Nanobody substitutions against a bacterial HMA domain-containing protein

The target was a bacterial HMA domain-containing protein.

Target sequence: MPRPPAFGGMRLQPGSRSKRPSPRSATRLRNRYMEKKIVKIPAIGGHYSLIEMRDELSLLEGVKDVKVDITTKQARFIWETPATWEKIKERISAIGYPPQE

Starting nanobody, numbered sequentially along the chain: EVQLVESGGGLVQAGESLRLSCAASGSISSSAFIGWYRQPPGKQREGVAAIARDGELLYAESVKGRFAISKANAKNTVYLQMNSLRPEDTAVYYCKVTQNGERYWGQGTQVTVSS

Modelled complex:
């Protein structure tokens, strides 16, 4: 009787022995806590502001998404650790996009 | 380390097209943030077009529908196709690549659009 291999997680192996998953059950990832903030940034001039903010924040680990609404001058930031709102705010303020809180 | 060299700028008349190229000396990561920026005379540098780290294409509202950013990975080259040029597009255009925690800028190429 073939025994499945004893390994965890998703693992692709070309055509070797039996392919049983590890006795350690597949890891169930808990939903990661993502934080969200919507703020007004009066300096938003258009979608070019989104380009600039996304570029700056690409250097900050944990930032997941940035959207803007150029009509309302609102921006939505989504992040997880190690990013924090204070770090995001500091960076975008330094490039000319200070939020109103 | 990556060096970026822009080319393809010049003087054109309104309504004409230009294609800017940005040649990279090293590999551009598949997760790089790639952008074209411009500095109009007497103004701050502003973002024009970008390929975000997830591959999403971003455009400034003033160029949407007229400009197209692309890359050719096999050539380590980023392009900006600029159609229907206007005098307001006159600027020094810069290529930028952000990857592996570093930012790399090109030297800039002048685009001048006469009426």

All structures and binding outcomes here are computational predictions, and none was checked by experiment.

Round 1 changed the binder's CDR2, with A to D at position 52 and R to S at position 53. A52 had grazed target R54, and R53 had grazed target S58. Predicted affinity turned out higher, and both substitutions entered the running best. D52 formed a salt bridge with target R54, while S53 made no steady contact. Pairing a carboxylate with that arginine plausibly helped, although removing a nearby positive charge may also have contributed.

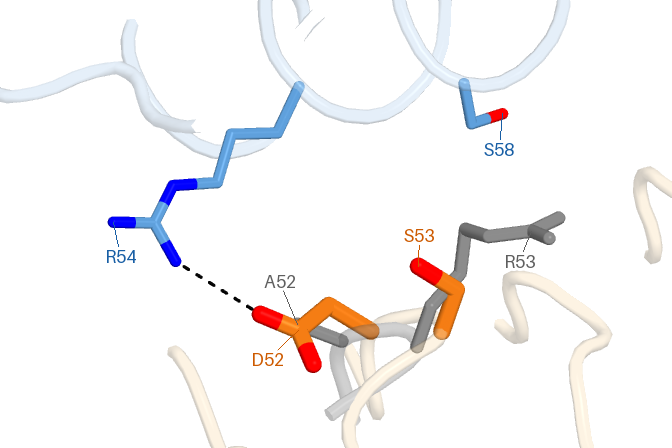
A to D at position 52 and R to S at position 53, with old side chains gray, new ones orange, and target R54 and S58 blue. These views use one predicted model apiece and draw its polar contacts as dashes; the description keeps to bonds found in a majority of the models.

Round 2 combined Y to L at position 59 in CDR2 with T to H at position 98 in CDR3. Y59 had brushed target H47 and I51, while T98 had hydrogen-bonded to target D55 and packed against target L59. This form was predicted to grip much less tightly than the running best and was dropped. No reliable binding arrangement emerged. Histidine may have been too bulky for the threonine's place, but either substitution could have been responsible.

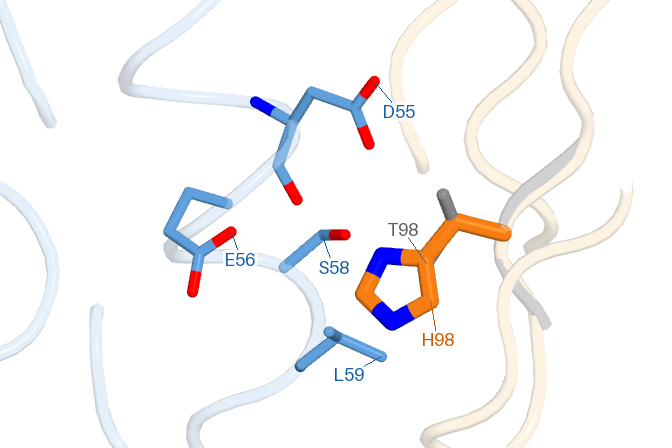
T to H at position 98, overlaid on the earlier pose, with target D55, E56, S58 and L59.

Round 3 tried R to N at position 103 in CDR3. R103 had formed a salt bridge with target E56 and rested against target L59, though it also lay near the like charge of target R91. The variant was predicted to bind far less avidly and was discarded. It could not be placed confidently on the target. Short, neutral asparagine probably lacked the reach and charge needed to engage the acidic residue.

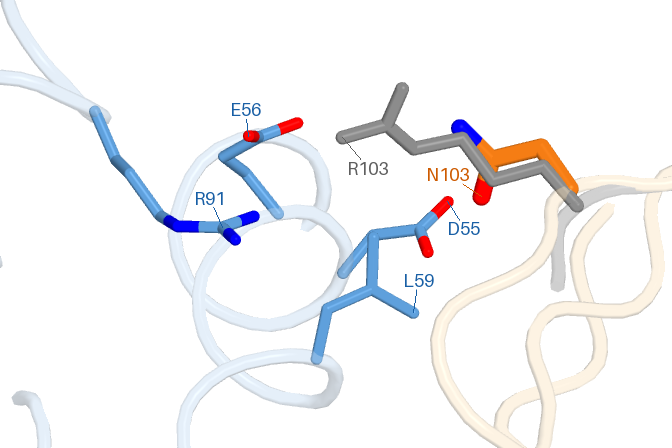
R to N at position 103, overlaid on the earlier pose, with target D55, E56, L59 and R91.

Round 4 made I to V at position 34, a CDR1 residue without steady target contact. Following this substitution, the binder was expected to hold about as tightly as the running best, which stayed in place. Valine made no steady contact either. Binder A50 lost its packing against target I51, apparently at little cost.

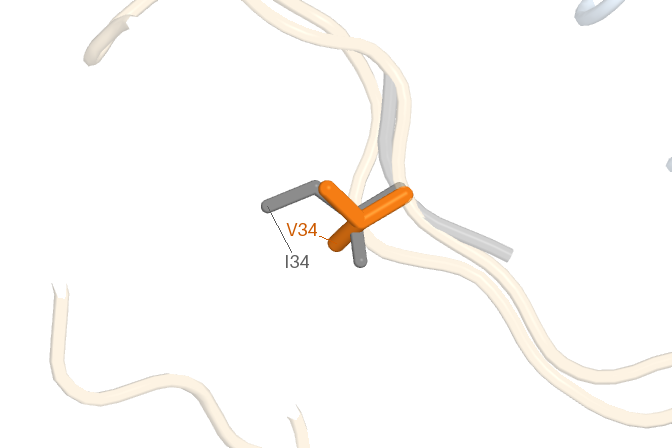
I to V at position 34, with no target residue close enough to be drawn.

Round 5 tested L to N at position 58 in CDR2, where leucine had packed against target I51 and R54. Predicted affinity was diminished, so leucine stayed. Asparagine still touched target I51 but no longer packed against R54. A polar amide was probably a poorer partner for the isoleucine and the hydrocarbon stretch of the arginine.

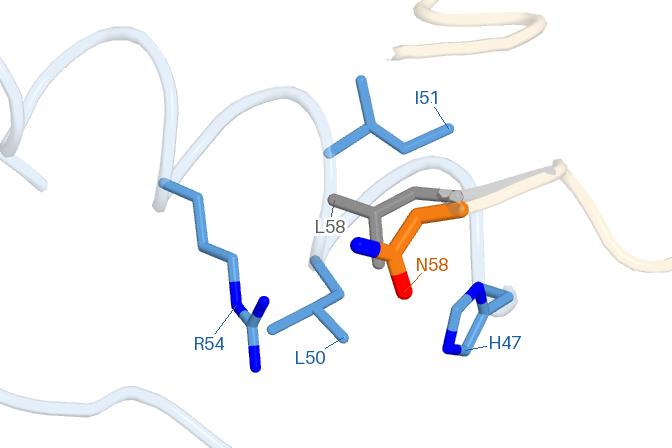
L to N at position 58, with target H47, L50, I51 and R54.

Round 6 paired T to Y at position 98 with G to V at position 101, both in CDR3. T98 had contacted target D55 and L59, and G101 had just reached target L59. The pair was flagged as probably much looser than the running best and set aside. The model found no dependable placement. Both substitutions added bulk beside the target helix, so crowding was possible, as was strain from replacing a flexible glycine.

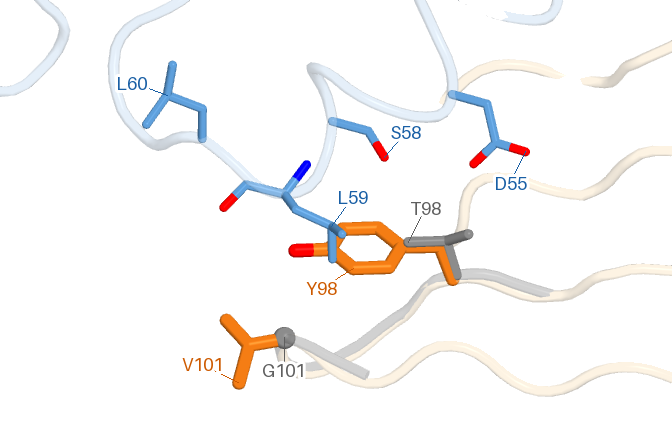
T to Y at position 98 and G to V at position 101, overlaid on the earlier pose, with target D55, S58, L59 and L60.

Round 7 combined L to F at position 58 with G to D at position 101. The leucine had lain against target I51 and R54, and the glycine at the edge of target L59. Computed affinity came out far lower, and neither substitution was kept. With no trustworthy pose, an oversized ring could not be distinguished from an unwelcome charge in the loop as the cause.

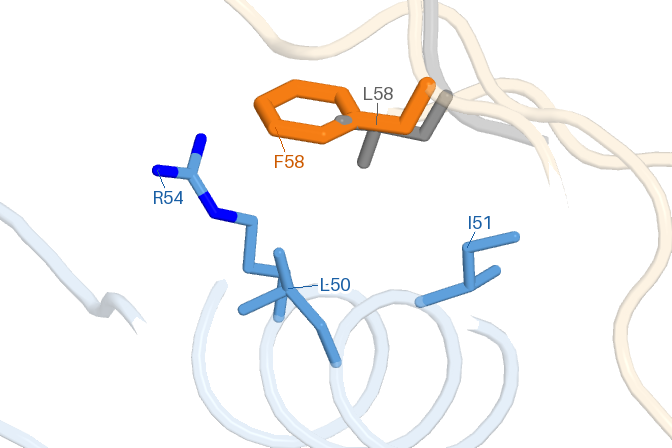
L to F at position 58, with target L50, I51 and R54.

Round 8 again used L to F at position 58, beside target I51 and R54, now with G to S at position 101, near target L59. This form was also modelled as gripping far less tightly and was dropped. Its placement was uncertain. Serine is uncharged, so charge could not explain both rounds. Phenylalanine may have fitted badly, or the loop may have needed glycine.

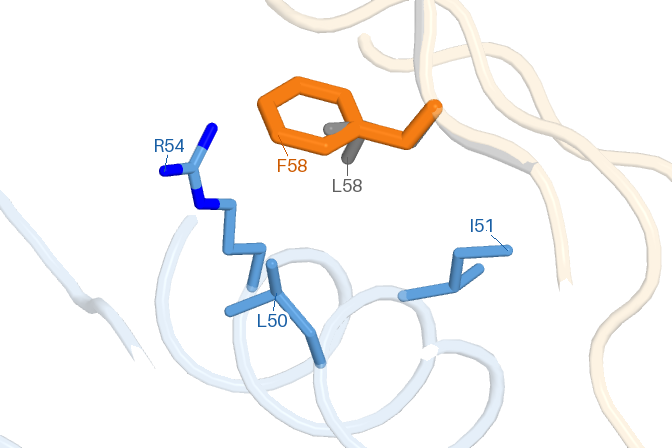
L to F at position 58, overlaid on the earlier pose, with target L50, I51 and R54.

Round 9 brought F to K at position 33 in CDR1 and K to S at position 96 in CDR3. F33 had packed against target R54, D55 and S58, and K96 had packed and formed a salt bridge with target D55. The variant was expected to bind much less avidly and was rejected. No convincing complex formed in the model. Losing the ring and putting a positive charge near target R54 might have hurt, but the serine's share was unknown.

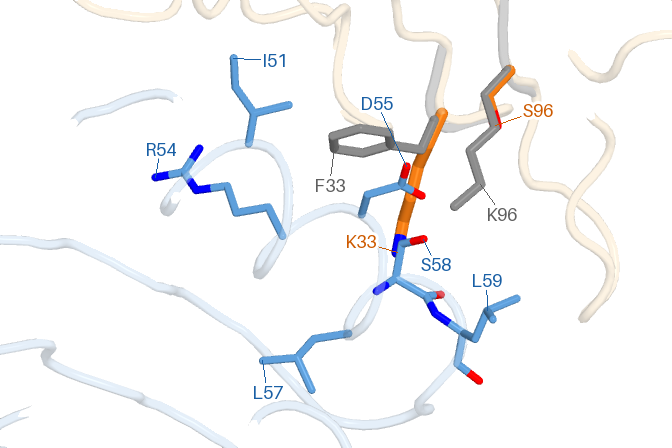
F to K at position 33 and K to S at position 96, overlaid on the earlier pose, with target I51, R54, D55 and S58.

Round 10 made K to V at position 96, replacing the lysine that paired with target D55. Following this substitution, the binder was predicted to bind more tightly, and it became the running best. Valine only skimmed target D55, but the pose shifted. Binder R103 now packed against that aspartate, formed a salt bridge with it and hydrogen-bonded to its backbone, while losing its proximity to target R91. Removing the lysine seemingly let the arginine take over in a better arrangement, so a salt bridge need not be worth preserving when a neighbor can replace it.

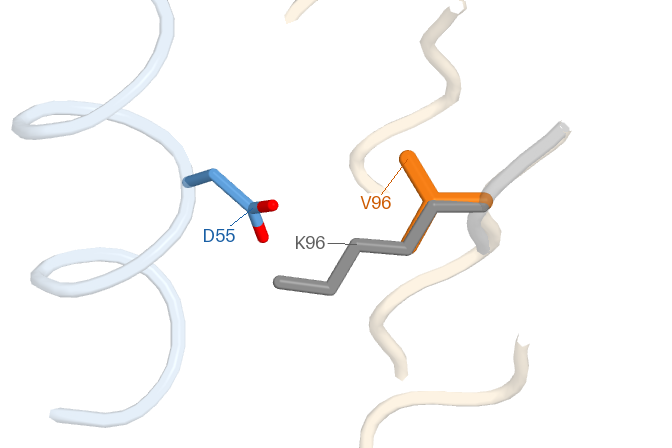
K to V at position 96, with the old binder overlaid on the new pose and target D55 shown.

Round 11 changed CDR2 with D to Y at position 52 and L to I at position 57. D52 had formed a salt bridge with target R54, while L57 had no steady contact. Predicted affinity was greatly diminished, and the running best stood. The pose shifted, with Y52 packing against target R54, binder L58 reaching target L50, and I57 making no steady contact. The added packing probably did not make up for the lost charge pair, though neither substitution was isolated.

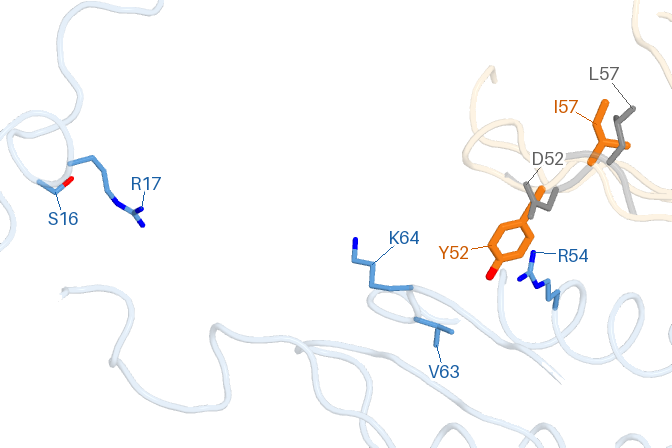
D to Y at position 52 and L to I at position 57, with target S16, R17, R54 and K64.

Round 12 joined F to Y at position 33 with L to R at position 57. F33 had rested on target I51, R54 and D55, whereas L57 had no lasting partner. The pair was flagged as probably far looser and was not kept. No reliable pose was found. The extra hydroxyl may not have fitted, or the new arginine may have disturbed a loop facing positive target residues.

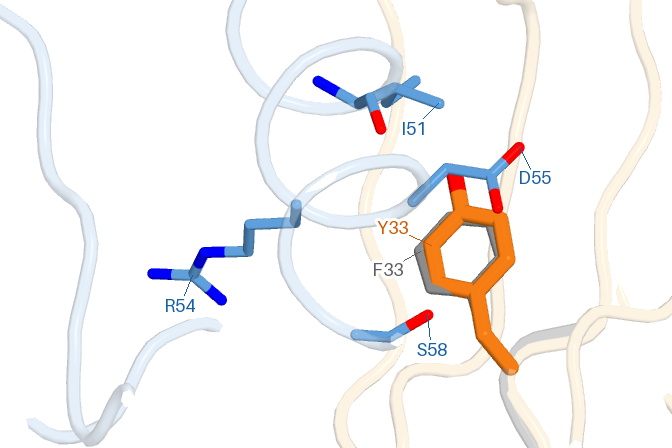
F to Y at position 33, overlaid on the earlier pose, with target I51, R54, D55 and S58.

Round 13 combined I to V at position 34 with L to I at position 57, where neither old residue had steadily touched the target. Predicted affinity turned out higher, and both passed into the running best. The new residues made no steady contacts either, and binder F33 stopped packing against target I51. The contacts did not explain the gain. The valine alone had been neutral in an earlier background, which left the credit unresolved.

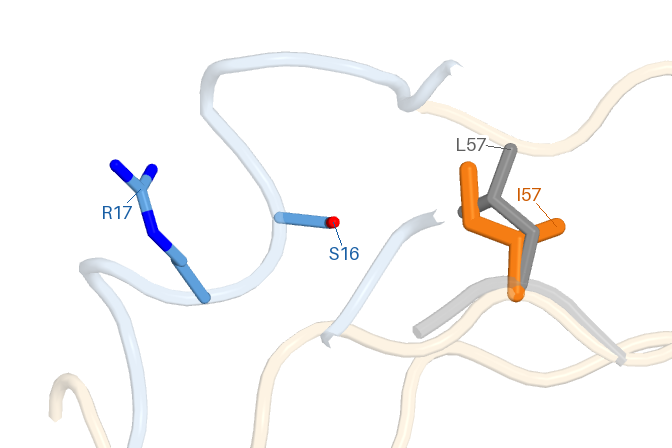
L to I at position 57, with target S16 and R17.

Round 14 tried E to D at position 56 in CDR2 and R to T at position 103. Binder E56 had formed a salt bridge with target R54, and R103 had done so with target D55 and E56. This form was computed to grip much less tightly and was dropped. It had no dependable placement. Losing the arginine was a likely cause, given round 3, although the shorter acid may also have mattered.

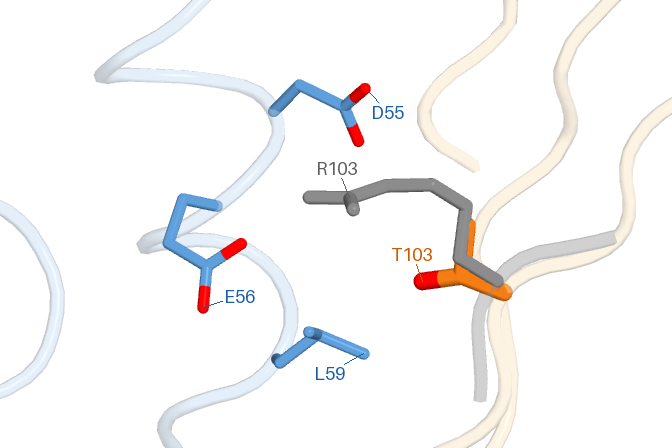
R to T at position 103, overlaid on the earlier pose, with target D55, E56 and L59.

Round 15 made D to S at position 54 and E to L at position 56, both in CDR2. Binder D54 had grazed target K64, and binder E56 had paired with target R54. The variant was predicted to bind less avidly, so both acids stayed. S54 made no steady contact, L56 only brushed target R54, and binder L58 lost its packing against that arginine. Removing negative charge opposite these basic residues probably weakened the attraction.

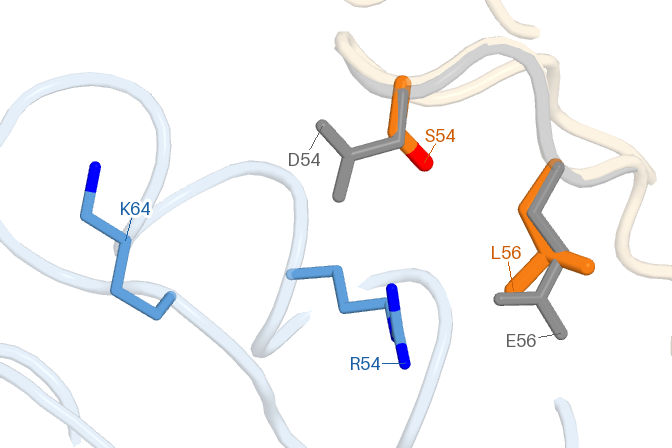
D to S at position 54 and E to L at position 56, with target R54 and K64.

Round 16 paired E to T at position 56 with T to S at position 98. The glutamate had engaged target R54, and the threonine target D55 and L59. Following these substitutions, the binder was expected to bind far less tightly, and they were discarded. The pose was uncertain. Serine retained a hydroxyl but lacked threonine's methyl group, so lost packing may have compounded the lost charge at position 56.

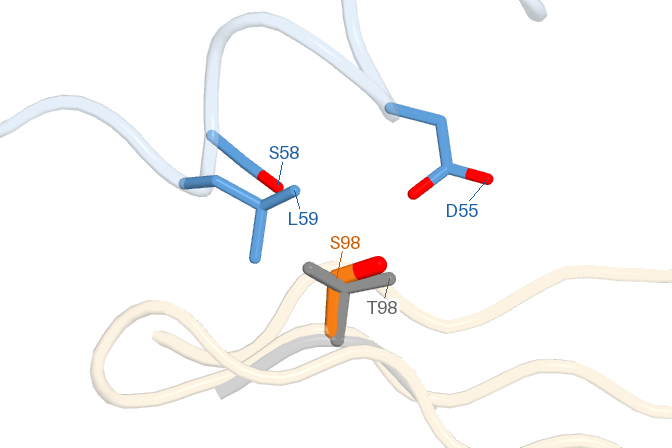
T to S at position 98, overlaid on the earlier pose, with target D55, S58 and L59.

Round 17 tested F to E at position 33, whose ring had packed against target R54 and D55. Predicted affinity fell sharply, and phenylalanine stayed. The variant could not be positioned with confidence. Glutamate removed a broad nonpolar surface and may have been repelled by target D55. With the lysine and tyrosine variants, this suggested a site suited to a wholly nonpolar ring.

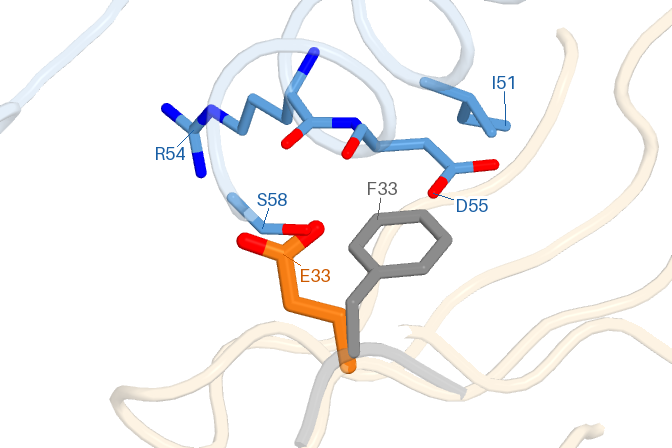
F to E at position 33, overlaid on the earlier pose, with target I51, R54, D55 and S58.

Round 18 changed D to E at position 52 and Y to G at position 59. D52 had paired with target R54, and Y59 had lightly touched target H47 and I51. The variant was flagged as probably much looser and was set aside. Yet E52 kept the salt bridge and packed against target R54, and G59 retained the light contacts. Binder T98 and R103 gained packing on target S58 and L59 respectively, while binder A50 lost target I51. These changes did not readily explain so large a drop, and glycine may instead have destabilized the binder locally.

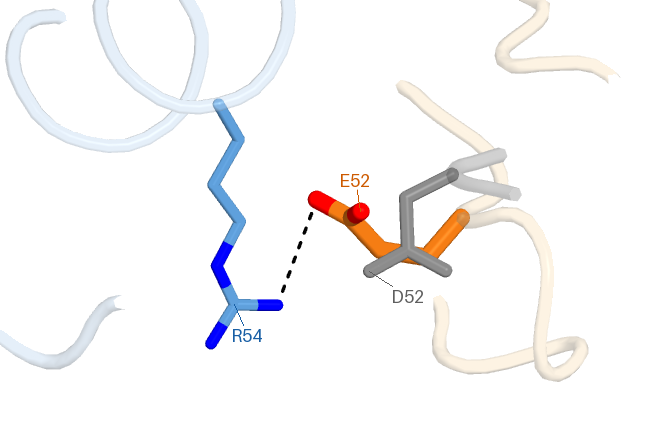
D to E at position 52, with target R54.

Round 19 made T to R at position 98, replacing the residue that hydrogen-bonded to target D55 and packed against target L59. Computed affinity came out far lower, and threonine was retained. No credible pose emerged, although arginine might seem a natural partner for aspartate. The site probably called for threonine's compact shape, consistent with the histidine, tyrosine and serine variants.

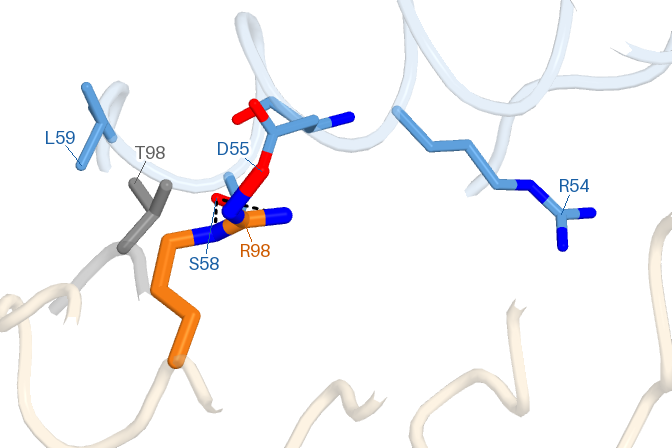
T to R at position 98, with target R54, D55, S58 and L59.

The best design overall came from round 13. It carried I to V at position 34, A to D at position 52, R to S at position 53, L to I at position 57 and K to V at position 96. It was predicted to bind far better than the starting nanobody, with a confidently modelled interface.

Final sequence: EVQLVESGGGLVQAGESLRLSCAASGSISSSAFVGWYRQPPGKQREGVAAIDSDGEILYAESVKGRFAISKANAKNTVYLQMNSLRPEDTAVYYCVVTQNGERYWGQGTQVTVSS

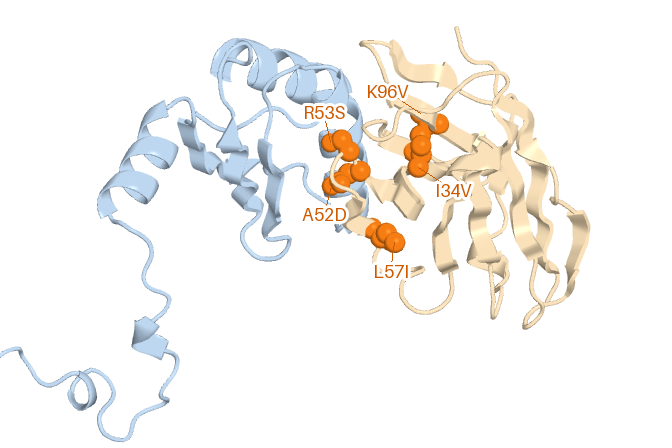
The whole final complex, with the target pale blue, the binder pale orange and side chains that differ from the start as orange spheres.

The predictions favored a binder that matched the charges and nonpolar patches along the target's helical stretch from H47 to L59. Target R54 was best served by binder acids D52 and E56, with F33 and L58 packing against it and A50 and L58 covering target I51. Target D55 and E56 favored a long, positive R103, with valine preferred to lysine at binder position 96. Compact T98 supplied a hydrogen bond to target D55 and packing against target L59. The framework contributed too, although these positions were never varied: binder Y37, G47 and E61 hydrogen-bonded to target D55, E52 and H47 respectively, and binder E46 and A60 packed against target Y48.

The clearest things to avoid, by these predictions, were an acid at binder position 33, a polar amide at 58, a long side chain at 98 and a short neutral one at 103. Removing the CDR2 acids or replacing binder Y59 or G101 also looked unfavorable, though that evidence came only from paired substitutions.